Interviewer: What surface does this minibinder cover on its target, a 3-hydroxyacyl-ACP dehydratase from Bacteroidota?

The target sequence is: MTNAQPYIPQQPPFVMVDYLLECSEHSAVTQFSIRPENIFVQNGQLAEPGLIENIAQTAAAQAGFISHKAGLPPPVGFIASIDNLEIFALPAVEKTLTSTVEVTNRVFNVAIISGKVACGGQMLARCEMKIFLQPGE

The starting binder is: MDKEKMKEVLEEIEDFLRKAENKNSPFVNQFIHFFRLFGLIFEKKNLSKETFKEFVKNLLKAFIKENDDVDEIDFEEILKKLD

Predicted starting complex, target first:
Amino acid sequence: MTNAQPYIPQQPPFVMVDYLLECSEHSAVTQFSIRPENIFVQNGQLAEPGLIENIAQTAAAQAGFISHKAGLPPPVGFIASIDNLEIFALPAVEKTLTSTVEVTNRVFNVAIISGKVACGGQMLARCEMKIFLQPGE
Amino acid sequence: MDKEKMKEVLEEIEDFLRKAENKNSPFVNQFIHFFRLFGLIFEKKNLSKETFKEFVKNLLKAFIKENDDVDEIDFEEILKKLD
Repeated sequence: MTNAQPYIPQQPPFVMVDYLLECSEHSAVTQFSIRPENIFVQNGQLAEPGLIENIAQTAAAQAGFISHKAGLPPPVGFIASIDNLEIFALPAVEKTLTSTVEVTNRVFNVAIISGKVACGGQMLARCEMKIFLQPGE
Repeated sequence: MDKEKMKEVLEEIEDFLRKAENKNSPFVNQFIHFFRLFGLIFEKKNLSKETFKEFVKNLLKAFIKENDDVDEIDFEEILKKLD
């Protein structure tokens, strides 16, 4: 297990990934445990934006891992669009999420990713994102 | 919930955050990112006004904790526009 925080530009309390479990040029898998004080927790559950931000930070971790291998800081990302969004269930606090992203295309500074988040093998959400990536500082 | 009012509230919050000291800091940019994420999600899903308000309040509390120049009262007035 590798701490994901060095590969993402976010800092506490905005961090939505704990560990980078797998990473390649085109994909990443992360793990995240939902703490009760998390900013996206409402009524004991992680709300919809928390699921989507968890996917987005998994994509950020993939990009940051690649940049780190090149000796560069993690890039800064902006979500330009979310497409084909499906949310099936919201997970309770204390549950652990496993998220997978695949980079399906890159056009200039735009990454097109496909992402999903699951808990205990059950899919909670999936979507596609277009993310503008800019060099970090 | 009225999506146009939601968009207006989100734009007002973004404008407010950009006027804070260090408006280009990674901290302020992360908040703007989260509020834009709210817009994208809530546009595609019909979530309740109460859920939206609570979520905005939780993010603003985190912002106030990290930024001394923000008054909690300012955000309560912005959120009343959803009523």

Designer: It covers a largely hydrophobic patch: target Phe14, Ile39 and Phe40 in loops, Pro49 and Ile52 on a helix, and Ile79 and Ile82 on a strand. Target Gln42, Glu48 and Glu53 add polar groups. The binder's second helix makes most of the contacts, helped by its third. Every structure and binding outcome here is computed, not measured.

Interviewer: The first trial gives the binder histidine in place of Phe27, methionine in place of Leu40 and valine in place of Lys45. Phe27 touches target Phe14, Leu40 meets target Ile79 and Ile82, and Lys45, in a loop, meets target Leu85. What happens to affinity?

Designer: Predicted affinity increases, making this the current lead. His27 keeps target Phe14, Met40 adds target Ser81, and Val45 moves to target Glu48 and Ile87. Flexible methionine may fit the strand better, but no single swap can take the credit.

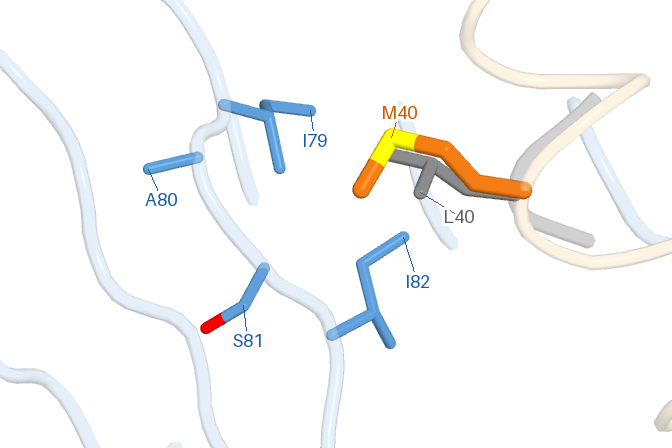
Methionine (orange) in place of Leu40 (gray), beside target Ile79, Ser81 and Ile82 (blue). In every panel, a dashed line is a polar contact in that particular model; the text follows the consensus of the predictions, so the two can differ.

Interviewer: Next come leucine in place of His27, tryptophan in place of Phe34 and valine in place of Phe55. His27 touches target Phe14; Phe34 meets target Phe14, Ile39, Phe40 and Glu53; Phe55 meets target Phe40, Gln42 and Pro49. Is binding compromised?

Designer: No, predicted binding is intact, though a tie leaves the current lead in place. Leu27 and Trp34 keep those partners, with Trp34 adding a hydrogen bond to target Glu53, while Val55 retains only target Phe40. Gains and losses may cancel.

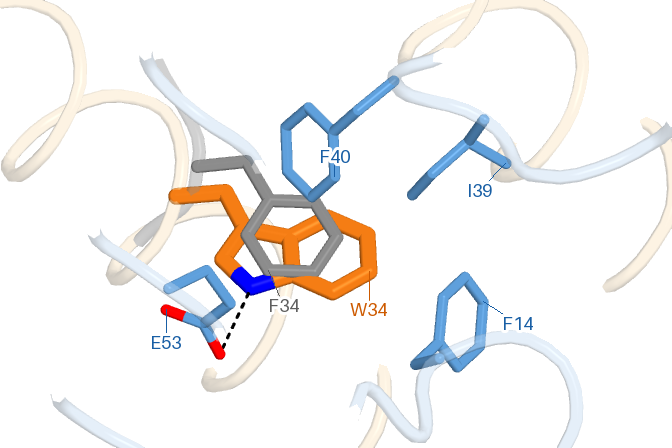
Tryptophan in place of Phe34, beside target Phe14, Ile39, Phe40 and Glu53.

Interviewer: On the binder's third helix, Glu54 grazes target Gln42 and Asn43. With glutamine in its place, does the variant bind more tightly than the current lead?

Designer: No, about as tightly in the prediction. Gln54 rests against target Gln42, and binder Asn58 hydrogen-bonds to the backbone of target Val41. These polar contacts may merely replace interactions with water.

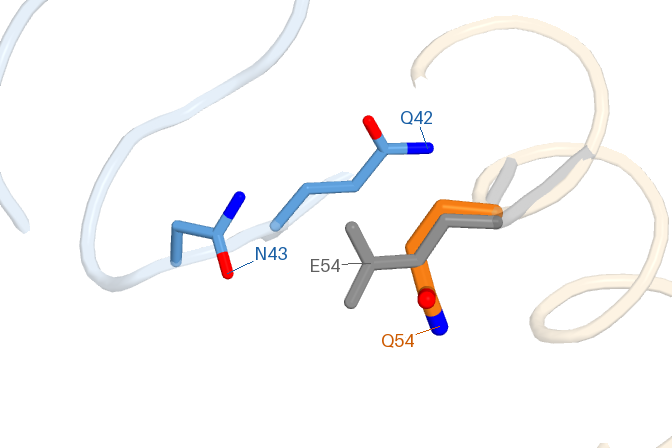
Glutamine in place of Glu54, near target Gln42 and Asn43.

Interviewer: Evaluate arginine in place of Ile41, phenylalanine in place of Val45 and tyrosine in place of Phe55. Ile41 touches target Glu48, Pro49 and Leu85; Val45 meets target Glu48 and Ile87; Phe55 meets target Phe40, Gln42 and Pro49.

Designer: Predicted affinity falls sharply, and the binder cannot be placed reliably, so there are no new contacts to read. All three side chains grow, which suggests crowding without identifying a culprit.

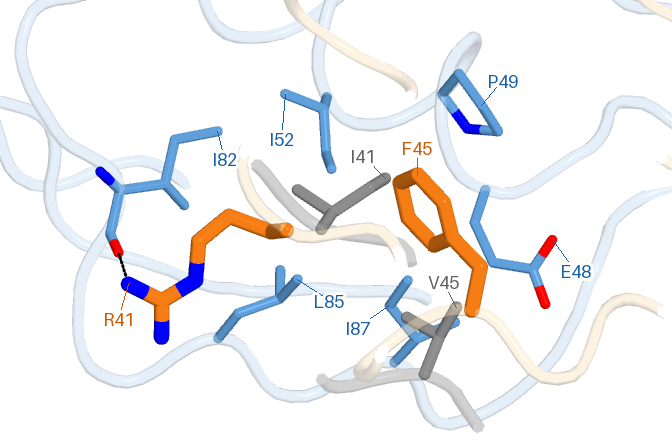
Phenylalanine in place of Val45 and arginine in place of Ile41, with target Glu48, Pro49, Leu85 and Ile87.

Interviewer: Take histidine in place of Gln30, tryptophan in place of Phe38 and threonine in place of Met40. The old residues touch target Phe14, Pro49 and the Ile79 strand, respectively. Does binding suffer?

Designer: Yes, severely in the prediction, and no dependable bound arrangement emerges. Tryptophan might be too large, or threonine too short and polar for the strand, but their effects cannot be separated.

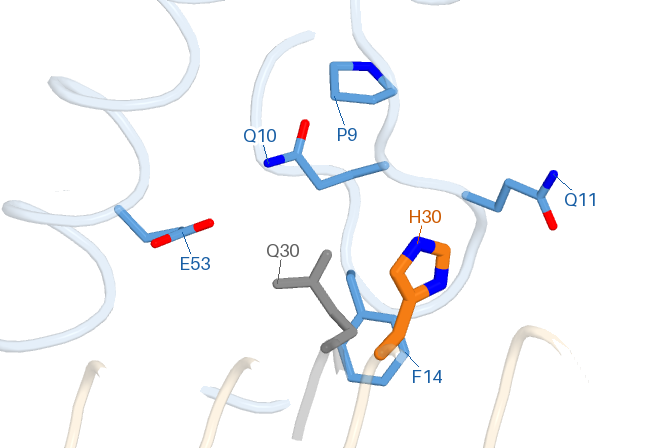
Histidine in place of Gln30, with target Gln10, Phe14 and Glu53.

Interviewer: Does leucine in place of His27, which lies against target Phe14, give tighter binding by itself?

Designer: No, modelled binding is about as tight. Leu27 still touches target Phe14, although binder Leu37 loses target Pro49 and binder Ile41 loses target Glu48. Position 27 apparently needs no ring.

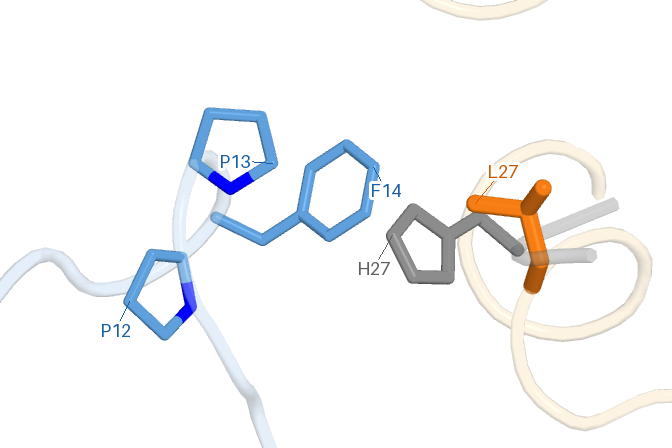
Leucine in place of His27, beside target Pro12, Pro13 and Phe14.

Interviewer: What is the effect of phenylalanine in place of Gln30 and glutamate in place of Leu37? Gln30 touches target Phe14, and Leu37 sits against target Pro49, Ile52 and Glu53.

Designer: There is no discernible effect on predicted affinity, but the binder shifts. Phe30 meets target Pro9 and Gln10, while Glu37 touches target Ile79 and lies near the similarly charged target Glu53. Binder His33 loses its hydrogen bond to that glutamate. New packing, including binder Phe38 against target Phe40, may compensate.

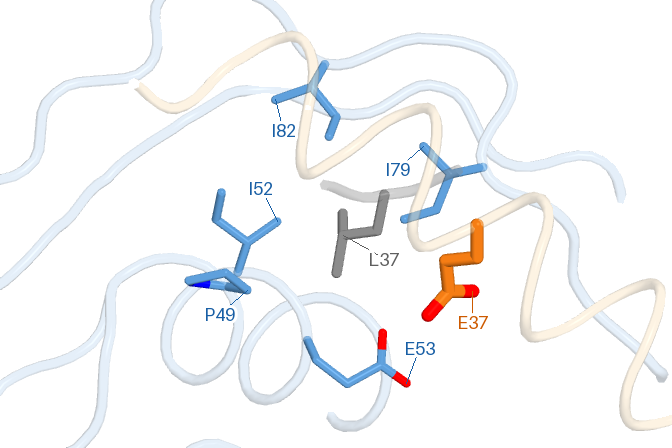
Glutamate in place of Leu37, with target Pro49, Ile52, Glu53 and Ile79.

Interviewer: Tell me if methionine in place of Gln30, next to target Phe14, compromises binding.

Designer: No, binding is predicted to hold at about the same level. Met30 keeps target Phe14 and adds target Gln10, a contact perhaps too peripheral to matter.

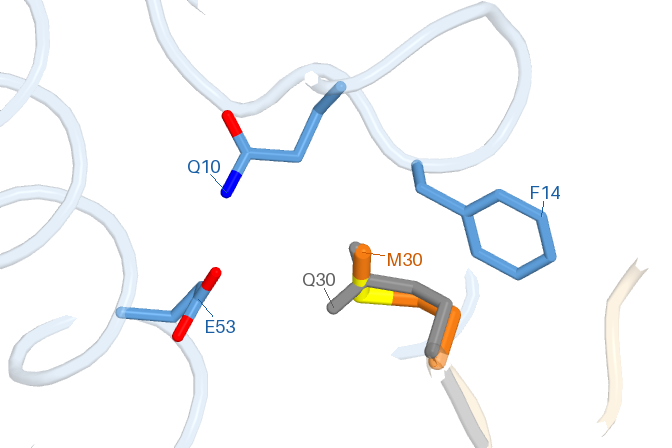
Methionine in place of Gln30, with target Gln10, Phe14 and Glu53.

Interviewer: Binder Ile41, on the second helix, touches target Glu48, Pro49 and Leu85. Does valine in its place make binding tighter?

Designer: Yes, tighter in the prediction, and this becomes the current lead. Val41 keeps target Glu48 and Pro49 and trades Leu85 for Ile52, while binder Leu37 gains target Phe40. Valine is one carbon smaller and still hydrophobic, so it may let the helix settle closer.

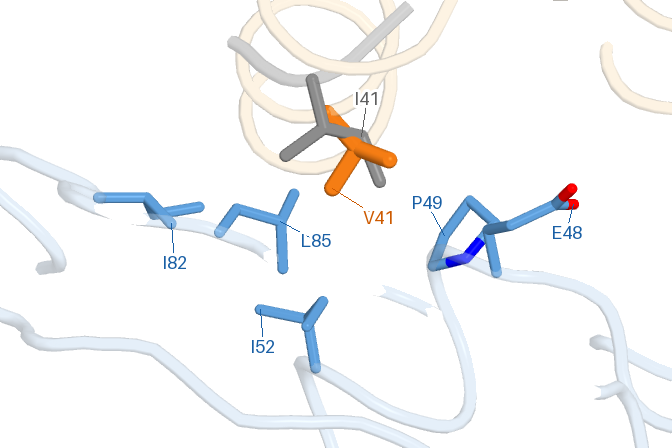
Valine in place of Ile41, with target Glu48, Pro49, Ile52 and Leu85.

Interviewer: Evaluate valine in place of Leu17, leucine in place of His27 and isoleucine in place of Val56. Only His27 has a steady target partner, Phe14.

Designer: Computed affinity decreases. Leu27 keeps that partner, and the other two still lack one, so contacts don't explain it. Since Leu27 alone is neutral in the earlier lead, altered packing of the binder's first or third helix is a plausible cause.

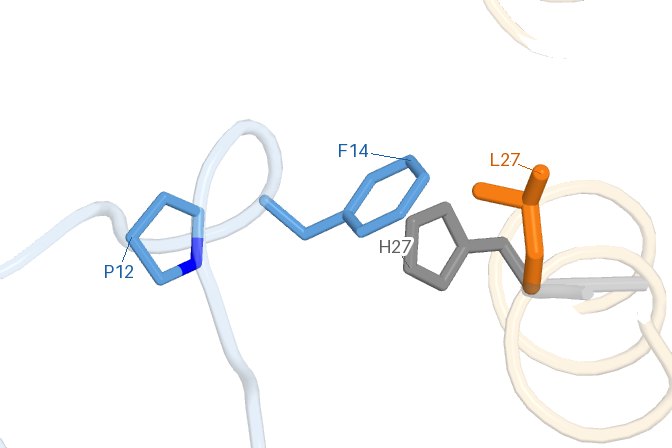
Leucine in place of His27, near target Pro12 and Phe14.

Interviewer: Does phenylalanine in place of Asn58, a third-helix residue that just brushes target Gln42, compromise binding?

Designer: Yes, predicted binding is compromised. Phe58 reaches target Ile39, a new hydrophobic contact that leaves the loss unexplained.

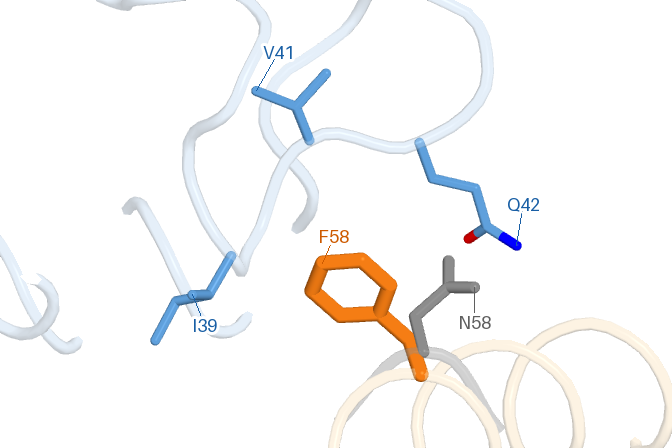
Phenylalanine in place of Asn58, near target Ile39, Val41 and Gln42.

Interviewer: Binder Ile13, in the first helix, has no lasting contact with the target. Is binding tighter with alanine in its place?

Designer: No, it is modelled as less tight. Ala13 has no steady target contact either. The smaller side chain may leave a gap in the binder's core, weakening support for the binding helix.

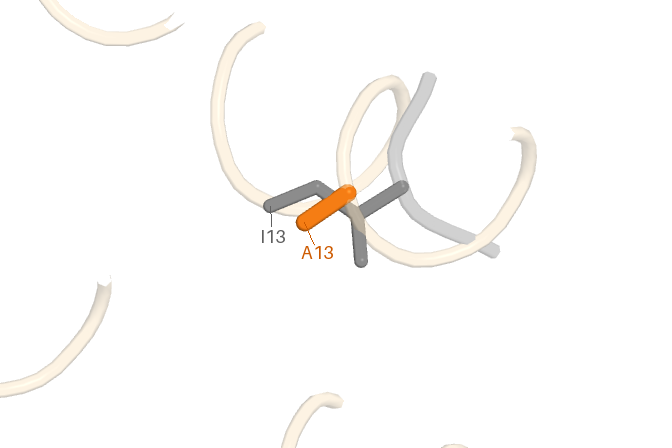
Alanine in place of Ile13, with no target residue close enough to show.

Interviewer: Now alanine in place of Ile13 comes with lysine in place of His27 and tyrosine in place of Gln30. His27 and Gln30 both touch target Phe14. How does affinity respond?

Designer: Predicted affinity decreases. Lys27 and Tyr30 keep target Phe14, and Tyr30 also touches target Gln10 and hydrogen-bonds to the backbone of target Pro9. Binder Leu47 loses target Glu48. Ala13, unfavorable alone, could account for the decline.

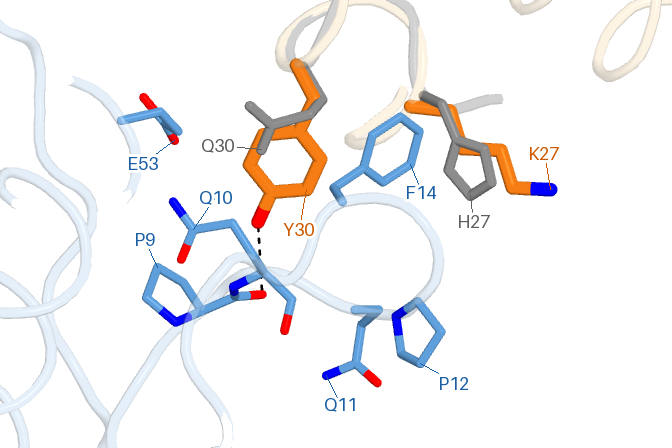
Tyrosine in place of Gln30 and lysine in place of His27, with target Pro9, Gln10 and Phe14.

Interviewer: Consider lysine in place of His27 with isoleucine in place of Phe34. His27 touches target Phe14, and Phe34 lies among target Phe14, Ile39, Phe40 and Glu53. Does the pair compromise binding?

Designer: It doesn't; it strengthens predicted binding, and both swaps enter the current lead. Lys27 keeps target Phe14, while Ile34 keeps the hydrophobic partners and leaves target Glu53. Binder Phe55 and Leu59 lose target Phe40 and Ile39, respectively. A compact branched side chain may fit this patch better, though lysine could contribute.

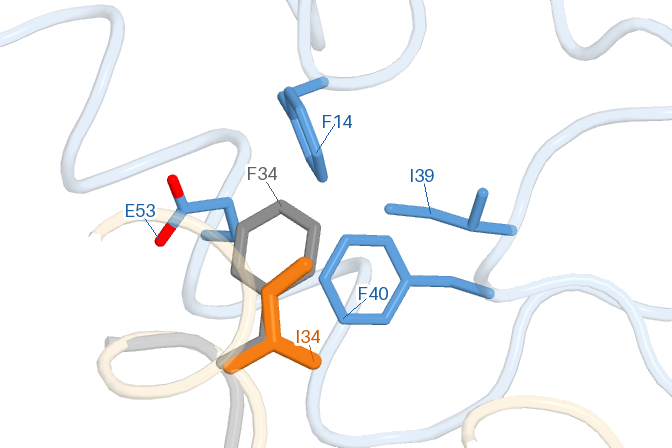
Isoleucine in place of Phe34, with target Phe14, Ile39, Phe40 and Glu53.

Interviewer: What about phenylalanine in place of Ile34, with glutamine in place of Glu54? Ile34 touches target Phe14, Ile39 and Phe40, and Glu54 now hydrogen-bonds to target Gln42. Is binding tighter?

Designer: No, less tight by prediction. Phe34 regains target Glu53, and Gln54 touches target Gln42 without the hydrogen bond. Glutamine's earlier neutrality points toward a preference for isoleucine at 34, although the lost bond may matter here.

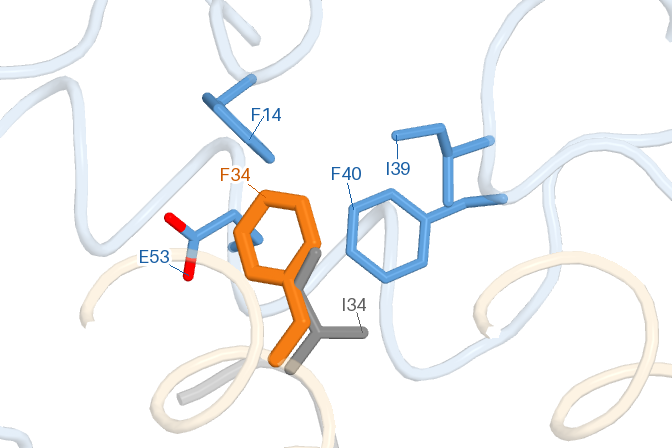
Phenylalanine in place of Ile34, with target Phe14, Ile39, Phe40 and Glu53.

Interviewer: Evaluate methionine in place of Gln30 and tryptophan in place of Val41. Gln30 now touches target Gln10 and Phe14; Val41 meets target Glu48, Pro49 and Ile52.

Designer: Expected affinity drops steeply, and the binder's placement becomes uncertain. Met30 alone is tolerated earlier, so tryptophan is the likelier cause, probably being too bulky to fit against the target's helix.

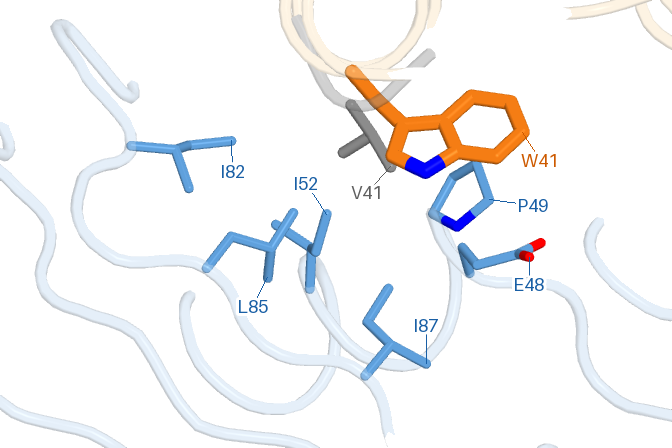
Tryptophan in place of Val41, with target Glu48, Pro49 and Ile52.

Interviewer: Do tyrosine in place of Phe38 and glutamine in place of Glu54 harm binding? Phe38 rests on target Phe40 and Pro49, and Glu54 hydrogen-bonds to target Gln42.

Designer: No, modelled binding is about unchanged. Tyr38 keeps both partners, suggesting room for its hydroxyl. Gln54 loses the hydrogen bond, but binder Phe55 gains a backbone hydrogen bond with target Gln42, which may offset that.

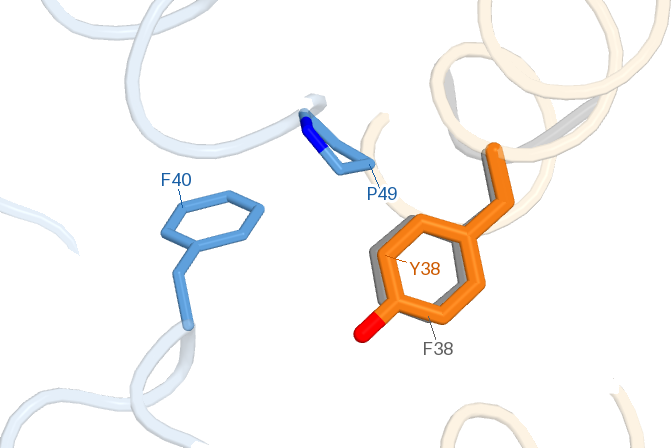
Tyrosine in place of Phe38, beside target Phe40 and Pro49.

Interviewer: Take glycine in place of Phe55 and phenylalanine in place of Asn67. Phe55 now touches target Gln42 and Ala47, while Asn67, in a loop, has no steady target partner. Does this variant bind more tightly?

Designer: No, about as tightly in the prediction. Gly55 only skims target Gln42, and Phe67 finds no lasting partner. Other contacts rearrange: binder Val45 gains target Leu85, for example, while binder Lys44 loses its packing against target Ile82. The ring at 55 seems dispensable in this combination.

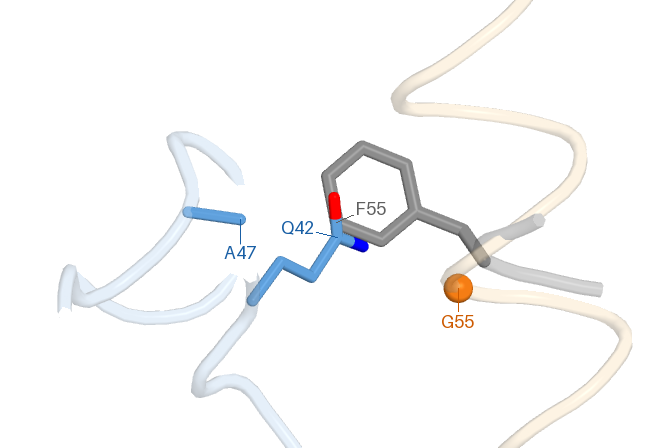
Glycine in place of Phe55, near target Gln42 and Ala47.

Interviewer: Which design comes out best overall?

Designer: The one carrying Lys27, Ile34, Met40, Val41 and Val45. It is predicted to bind far better than the start, with moderate confidence in the modelled interface.

Its sequence is: MDKEKMKEVLEEIEDFLRKAENKNSPKVNQFIHIFRLFGMVFEKVNLSKETFKEFVKNLLKAFIKENDDVDEIDFEEILKKLD

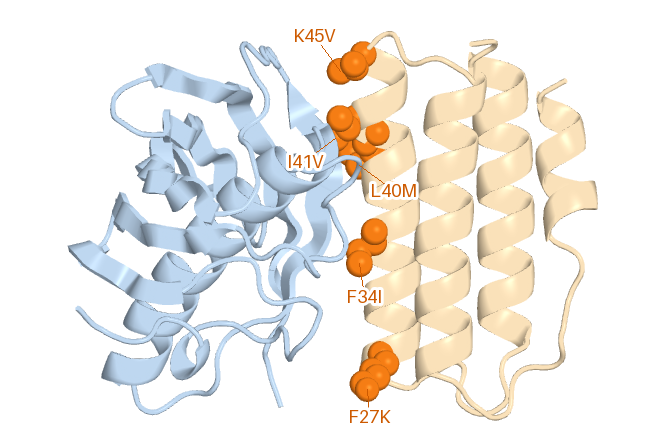
The final complex, with the target pale blue, the binder pale orange and side chains that differ from the start as orange spheres.

Interviewer: So what does this target want from a binder?

Designer: The predictions favor a hydrophobic helix face with compact side chains at key points: isoleucine at 34 against target Phe14, Ile39 and Phe40, and valine at 41 against target Glu48, Pro49 and Ile52. Valine has the clearest support, since it improves the design alone. Between them, binder Leu37 and Phe38 cover target Phe40 and Pro49, with tyrosine tolerated at 38. Binder Met40 follows the target strand, and binder Val45 meets target Glu48, though neither swap's benefit is isolated.

Around that face, binder His33, Lys44 and Glu54 hydrogen-bond to the target's Glu53, Ile82 backbone and Gln42, respectively. Binder positions 27, 30 and 31 surround target Phe14, and 27 and 30 accept varied side chains, as does 55.

The predictions also favor preserving the binder's likely core, especially Ile13. They disfavor phenylalanine at 58 and, most strongly, combinations that put tryptophan at 38 or a large side chain at 41.